Biochemist: The target is a PemK-like, MazF-like toxin of a type II toxin-antitoxin system from Alphaproteobacteria.

Target sequence: MTKPKIGDIWRYPYLWKREADAGEEGGRKPRPTALSAVVPVSAKSTLLYLLPITGTEPTKDQNALEIPATEIRRAGLSEYKRLWIIFDEYNRDELEASFYFEPNAGIGAFSKAFLKVMSMRFAQAIREQRASLVNRQD

Starting nanobody: ELQLVESGGGLVQAGGSLTVSCAASGFTFSFPISHWSRQAPGKERELVATIIGGARIKYADTVKGRFTISRDNAKNTLYLQMNSLKPEDTAMYYCARFKLIPPGKAYWGQGTQVTVSG

Folding the sequences together gives this model.
Amino acid sequence: MTKPKIGDIWRYPYLWKREADAGEEGGRKPRPTALSAVVPVSAKSTLLYLLPITGTEPTKDQNALEIPATEIRRAGLSEYKRLWIIFDEYNRDELEASFYFEPNAGIGAFSKAFLKVMSMRFAQAIREQRASLVNRQD
Amino acid sequence: ELQLVESGGGLVQAGGSLTVSCAASGFTFSFPISHWSRQAPGKERELVATIIGGARIKYADTVKGRFTISRDNAKNTLYLQMNSLKPEDTAMYYCARFKLIPPGKAYWGQGTQVTVSG
Repeated sequence: MTKPKIGDIWRYPYLWKREADAGEEGGRKPRPTALSAVVPVSAKSTLLYLLPITGTEPTKDQNALEIPATEIRRAGLSEYKRLWIIFDEYNRDELEASFYFEPNAGIGAFSKAFLKVMSMRFAQAIREQRASLVNRQD
Repeated sequence: ELQLVESGGGLVQAGGSLTVSCAASGFTFSFPISHWSRQAPGKERELVATIIGGARIKYADTVKGRFTISRDNAKNTLYLQMNSLKPEDTAMYYCARFKLIPPGKAYWGQGTQVTVSG
């Protein structure tokens, strides 16, 4: 099993806050998602924090960062023309117990520099209390 | 370099209360993600409580309604207030705090023992 790392892109059935609020549990089809934090608890328990990536241009109200074309290519996402990371919400999952996180679903990774930009935006969203948590372990 | 130091553990009777704390040595830091975990003898370490920012809190089912995680940014300190303690809460309690800037930087304490008798 390849260990997921911060900045990795994984194909994951991300559950949007709106979907969770409507009572959905499994998410829809797997999509590229960004691993924004990997938080160990024990040797057998690791928390994953996942940010959604979308090809739909964000509205004015969404807290979004467009992924540069160079990063799209670097991360193995070249089938997409334009992509954004959304910081208004995130999924939390537990690696070892997840029904949704597949060990063979890694796509690629962002550069170290872009990871820093993403991490700054995620930290800001947390600080401003603008990021909603969807826990996949409920 | 930077250390987290847990304190406040001890021996307490069942039904009692105890607050453990986790202070960072040195300069004040921003820690967007923090948690308490615990490990009882012979068991796997388990997550107890997580706080993200100042408001996104999640508890393990076994401690909901009894434990409260909080933080004091001015003192750079994380707290776990434990009420209605049970013998099953006996464990070494560990604090962890995570920075997102730089990405992936984590800090761990050495733990503080909580022993619940009765």

Structural biologist: Every structure and binding outcome here is predicted from modeled complexes rather than measured.

Biochemist: What does mutating the binder's Gly104 to Phe do?

Structural biologist: This CDR3 glycine only grazes target Ile6. Predicted binding is essentially unchanged, so the start remains the parent sequence. Phe104 meets target Ile6, Leu115 and Ser119, but binder Ile101 and Pro103 lose contacts, perhaps cancelling any benefit.

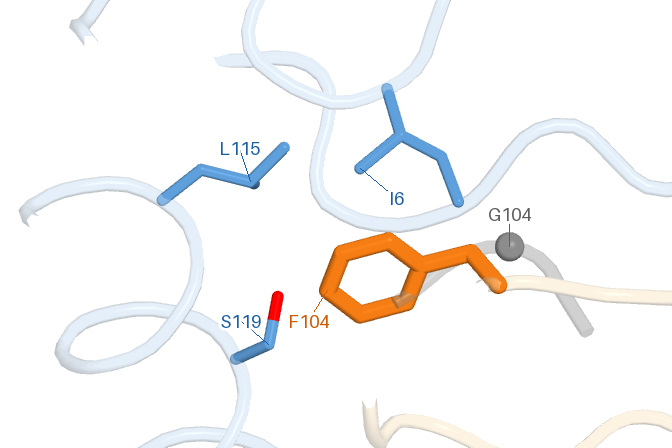
Gly104 to Phe, with the old residue gray, the new one orange, and target Ile6, Leu115 and Ser119 blue. Dashes in these pictures mark polar contacts in a single prediction; only those that persist from model to model count as bonds in the text.

Biochemist: And Phe98 to Asp, also in CDR3?

Structural biologist: Phe98 rests on Val39 and Pro40 in a target strand. The mutant comes out far behind in the prediction, with no reliable placement. A charge probably suits this nonpolar patch poorly.

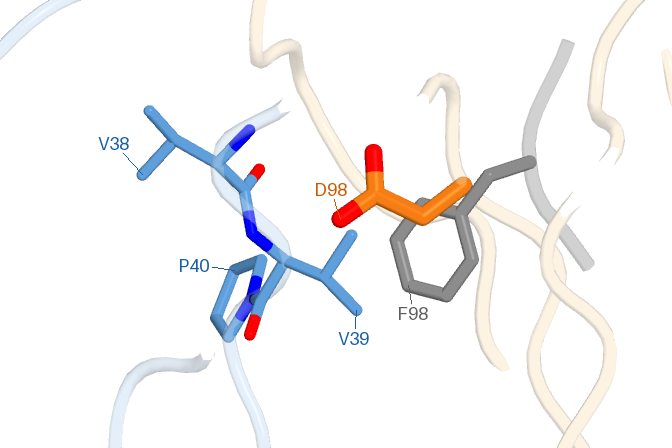
Phe98 to Asp, overlaid on the parent pose, with target Val38, Val39 and Pro40.

Biochemist: What about His35 to Met with Ile52 to Trp?

Structural biologist: In CDR1, His35 hydrogen-bonds to the target's Pro40 backbone and touches its Val41; in CDR2, Ile52 contacts target Tyr49, Tyr90 and Ile126. Predicted binding is sharply reduced, and the pose is uncertain. A lost hydrogen bond or crowding by tryptophan could be responsible.

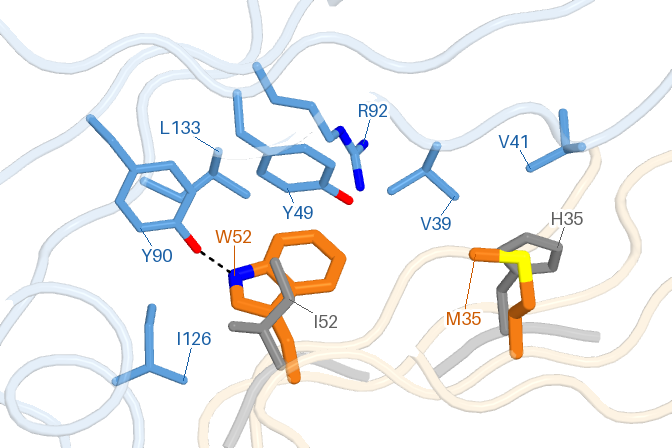
His35 to Met and Ile52 to Trp, with target Val41, Tyr49, Tyr90 and Ile126.

Biochemist: Lys58 to Glu together with Ile101 to Arg?

Structural biologist: Lys58 in CDR2 lies against target Arg92 and pairs with target Asp138; Ile101 in CDR3 touches target Met120. The prediction is about level, so neither is kept. Glu58 forms a salt bridge with Arg92, while Arg101 merely brushes target Ser119, possibly trading one advantage for another.

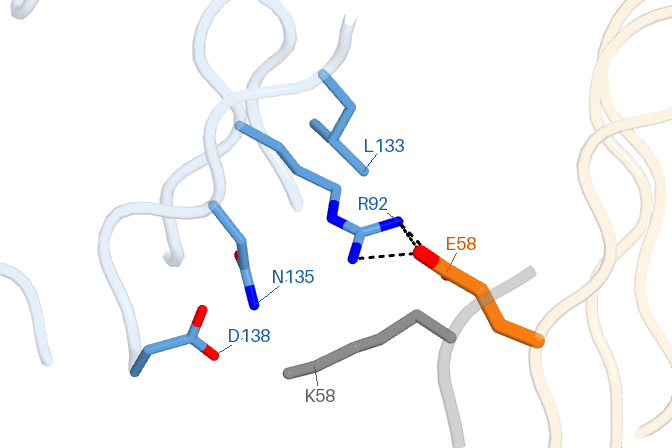
Lys58 to Glu, with target Arg92 and Asp138.

Biochemist: How does Leu100 to Tyr fare?

Structural biologist: Leu100 in CDR3 sits against Phe122 and Ala123 on a target helix. The predicted loss is large, and no dependable pose emerges. Tyrosine may be too bulky or polar here.

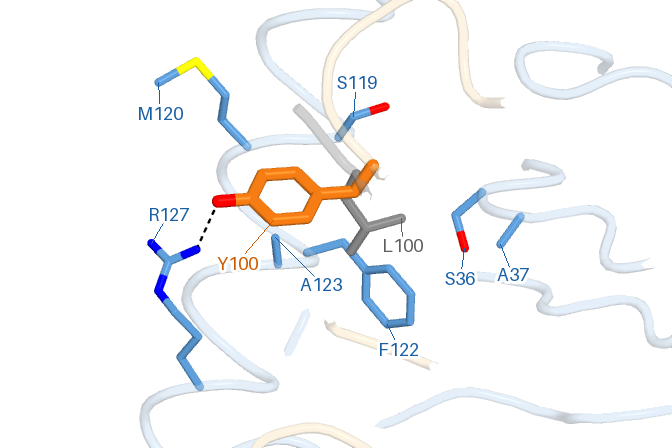
Leu100 to Tyr, with target Ser119, Phe122 and Ala123.

Biochemist: And Pro32 to Ala plus Phe98 to Gly?

Structural biologist: Pro32 in CDR1 touches target Ile126, while Phe98 covers target Val39 and Pro40. This is a far poorer predicted binder, without a clear placement. Both mutations remove nonpolar surface, a plausible cause, though their effects cannot be separated.

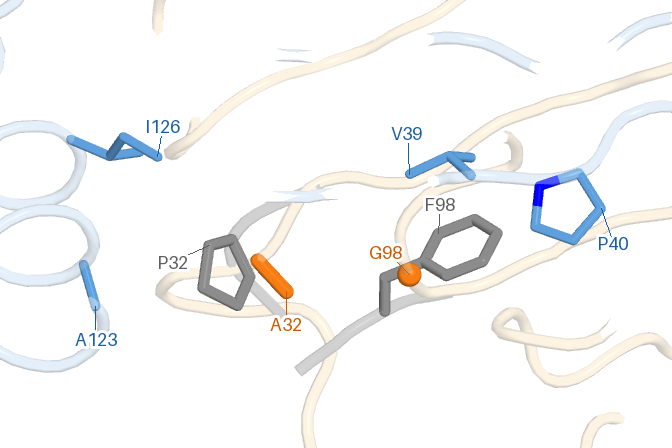
Pro32 to Ala and Phe98 to Gly, overlaid on the parent pose, with target Val39, Pro40 and Ile126.

Biochemist: What about His35 to Lys?

Structural biologist: His35 supplies that hydrogen bond to target Pro40. Lysine is predicted to destabilize the complex greatly, leaving its geometry unresolved. Like methionine, this flexible chain may be unable to reproduce the ring's compact fit.

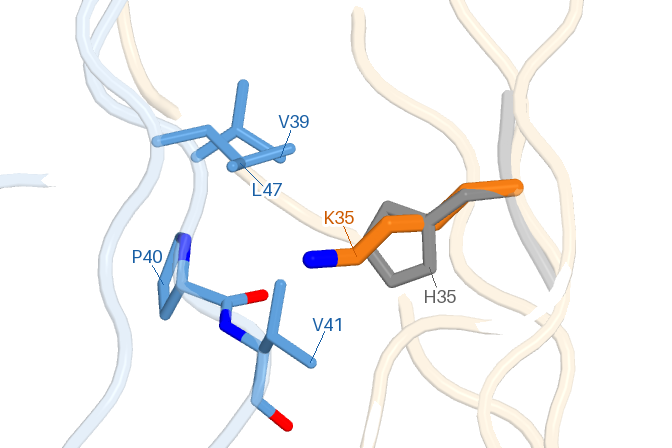
His35 to Lys, overlaid on the parent pose, with target Pro40 and Val41.

Biochemist: Gly53 to Ala, in CDR2?

Structural biologist: Gly53 lies just within reach of target Ile126. Predicted binding is reduced, and the pose is uncertain. The loop may need glycine's small size or backbone freedom.

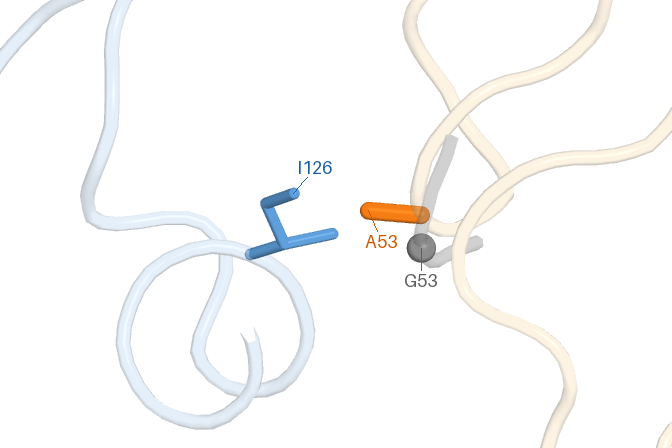
Gly53 to Ala, with target Ile126.

Biochemist: What does Lys58 to Glu do alone?

Structural biologist: Lys58 pairs with target Asp138 but also abuts the target's positive Arg92. The mutant comes out ahead in the prediction and becomes the parent sequence. Glu58 makes a salt bridge to Arg92 and touches target Leu133, probably replacing repulsion with attraction. This suggests that Arg101 offset the benefit earlier.

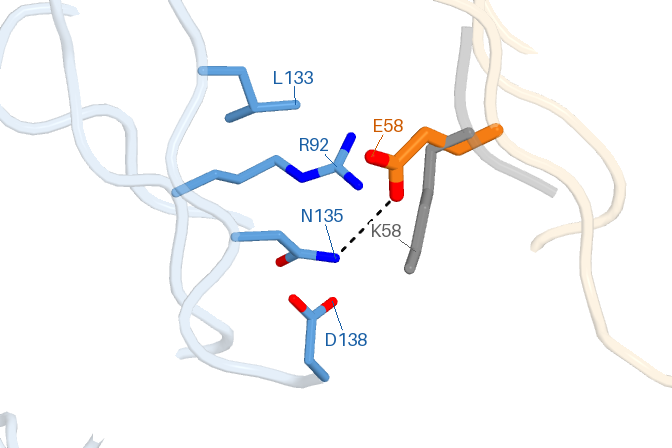
Lys58 to Glu, with target Arg92, Leu133 and Asp138.

Biochemist: And Pro103 to Leu with Ala106 to Gln, both in CDR3?

Structural biologist: Pro103 contacts target Leu115, Lys116 and Ser119; Ala106 has no consistent partner. Predicted binding is improved, and both join the parent sequence. Leu103 meets target Lys112, Leu115 and Lys116, while Gln106 hydrogen-bonds to the target's Pro40 backbone as binder His35 lets go of it. Either mutation, or a reshaped loop, could account for the result.

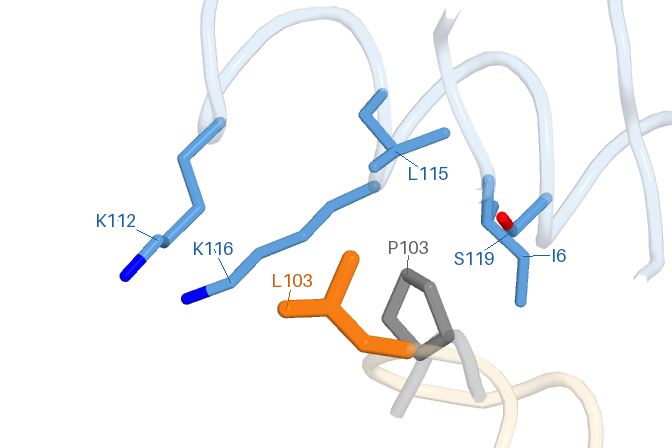
Pro103 to Leu, with target Lys112, Leu115, Lys116 and Ser119.

Biochemist: What follows from Leu103 to Glu?

Structural biologist: Leu103 lies along target Lys112, Leu115 and Lys116. Predicted binding is about unchanged, so leucine stays. Glutamate finds no lasting contact despite the nearby lysines, suggesting that leucine's packing contributes little.

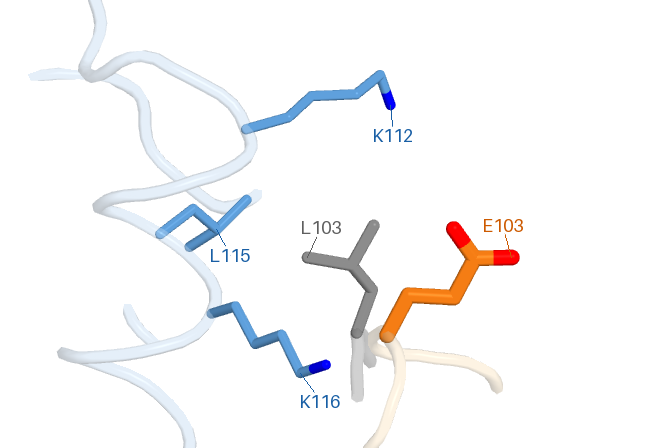
Leu103 to Glu, with target Lys112, Leu115 and Lys116.

Biochemist: Leu103 to Trp with Gln106 to Ile?

Structural biologist: Leu103 has those same partners, and Gln106 bonds to target Pro40. The mutant is roughly even in the prediction and is set aside. Trp103 touches target Lys112 and Leu115, Ile106 rests on Pro40, and binder His35 regains its hydrogen bond, which may compensate for glutamine's.

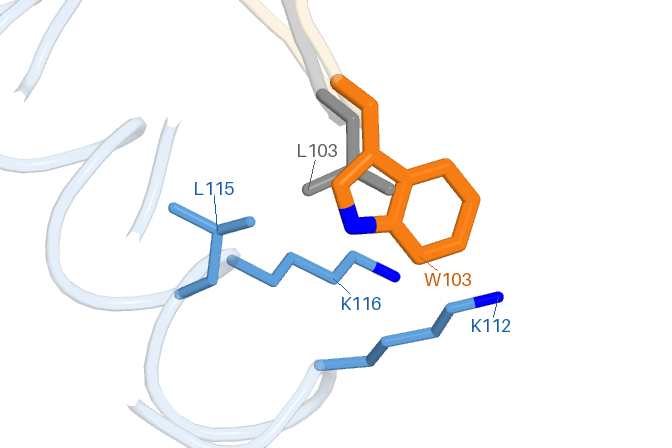
Leu103 to Trp, with target Lys112, Leu115 and Lys116.

Biochemist: How about Gly53 to Phe?

Structural biologist: The glycine only skims target Ile126. Phenylalanine gives a predicted loss. It reaches target Phe122, Ala123 and Ile126, but the binder shifts: its Pro32 and Ile52 leave Ile126, and its Ile33 leaves target Tyr49. The added bulk seems to displace existing packing.

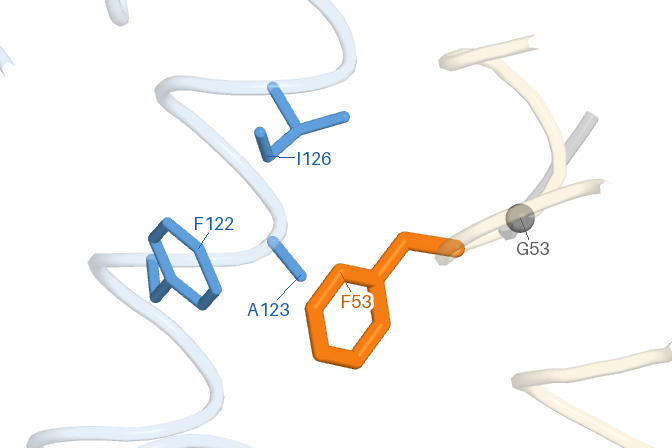
Gly53 to Phe, with the parent overlaid on the new pose beside target Phe122, Ala123 and Ile126.

Biochemist: And Thr50 to Ile, in CDR2?

Structural biologist: Thr50 lightly touches target Tyr49 and Arg92. The mutant comes out behind in the prediction. Ile50 grazes target Leu47 and Tyr49, and these contacts do not clearly explain the result; threonine's hydroxyl may suit the polar surroundings of Arg92.

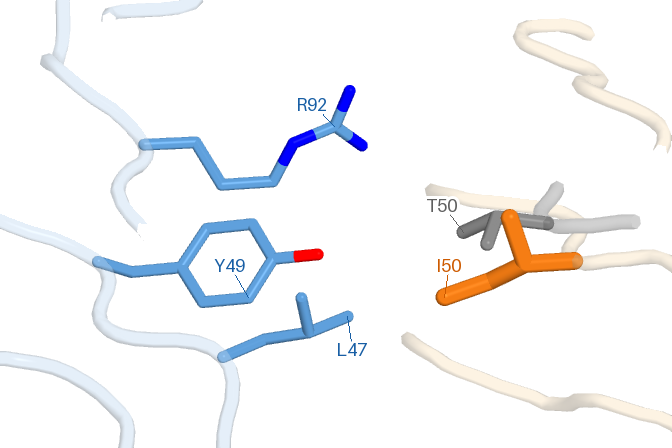
Thr50 to Ile, with target Leu47, Tyr49 and Arg92.

Biochemist: Arg56 to Lys, in the same loop?

Structural biologist: Arg56 makes glancing contact with target Leu133. Predicted binding stays about the same, and arginine is retained. Lysine brushes target Tyr90, Ala131 and Leu133, so either positive side chain appears acceptable.

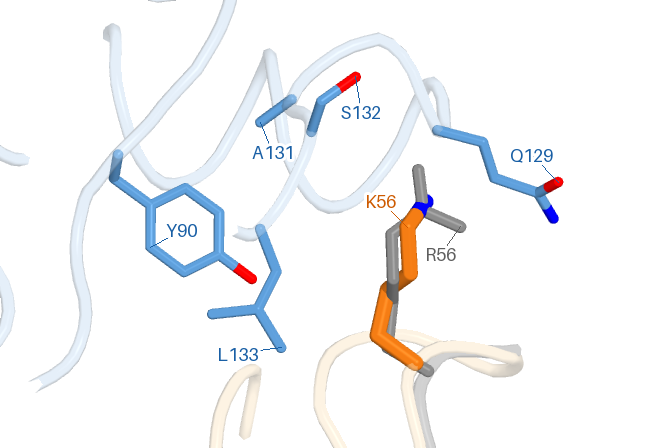
Arg56 to Lys, with target Tyr90, Ala131 and Leu133.

Biochemist: What about Ile33 to Thr with Gly104 to Ala?

Structural biologist: Ile33 in CDR1 leans on target Tyr49, and Gly104 is close to target Ile6. Predicted binding is greatly reduced, with no trustworthy pose. Since position 104 tolerated phenylalanine earlier, losing isoleucine's nonpolar surface is the likelier cause, but neither mutation is isolated.

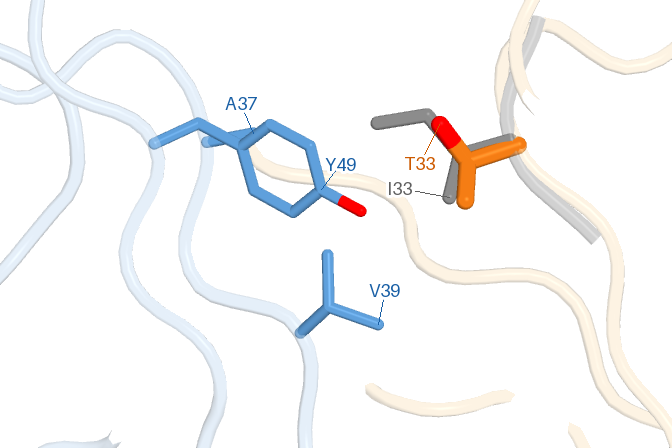
Ile33 to Thr, overlaid on the parent pose, with target Ala37, Val39 and Tyr49.

Biochemist: And Gly104 to Phe in the current parent sequence?

Structural biologist: Gly104 still scarcely reaches target Ile6. This time there is a predicted gain, and the mutation is kept. Phe104 nestles against target Ile6, Ala37 and Val38, while the hydrogen bond to target Pro40 passes from binder Gln106 back to His35. The intervening mutations, perhaps those in CDR3, may let the ring reach this nonpolar strand surface.

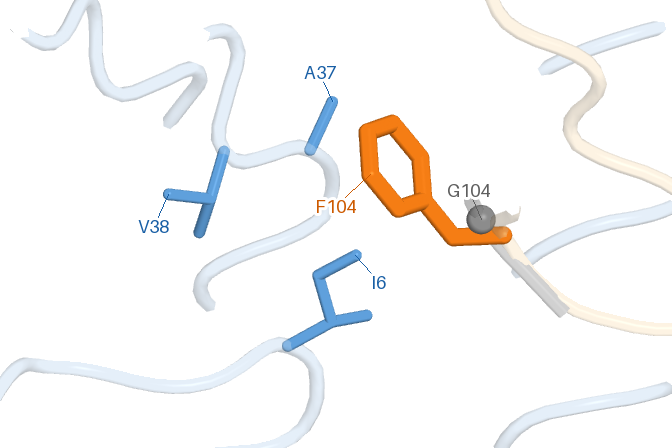
Gly104 to Phe, with target Ile6, Ala37 and Val38.

Biochemist: Which mutant ranks highest overall?

Structural biologist: The one combining Lys58 to Glu, Pro103 to Leu, Gly104 to Phe and Ala106 to Gln. It is a far better predicted binder than the start, with a confidently modeled interface.

Final sequence: ELQLVESGGGLVQAGGSLTVSCAASGFTFSFPISHWSRQAPGKERELVATIIGGARIEYADTVKGRFTISRDNAKNTLYLQMNSLKPEDTAMYYCARFKLIPLFKQYWGQGTQVTVSG

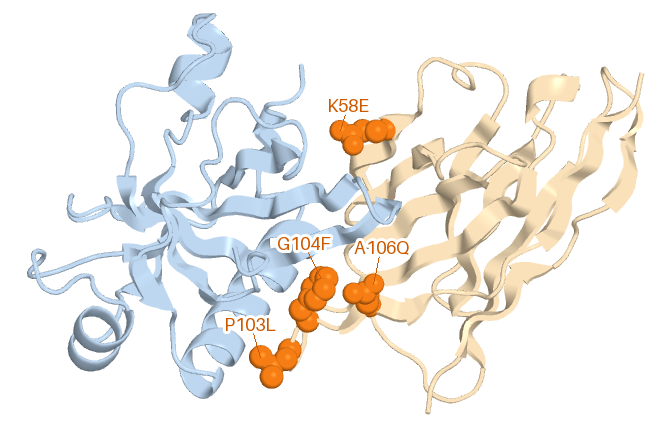
The final complex, with the target pale blue, the binder pale orange and the mutated side chains as orange spheres.

Biochemist: So what does this target want from a binder?

Structural biologist: The predictions favor closely fitted nonpolar side chains. On the target's strands, binder Phe98 covers Val39 and Pro40, binder Ile33 and Ile52 meet Tyr49, and binder Phe104, given a suitable loop, covers Ala37 and Val38. On the target's helix, binder Leu100 fits Phe122 and Ala123. Among polar residues, they favor His35 beside the target's Pro40 backbone, Glu58 opposite its Arg92, and threonine over isoleucine at binder position 50.

Binder positions 56, 103 and 106 appear more tolerant. The predictions argue against charge at 35 or 98, tyrosine at 100, and replacing Gly53, even with a side chain that makes new contacts.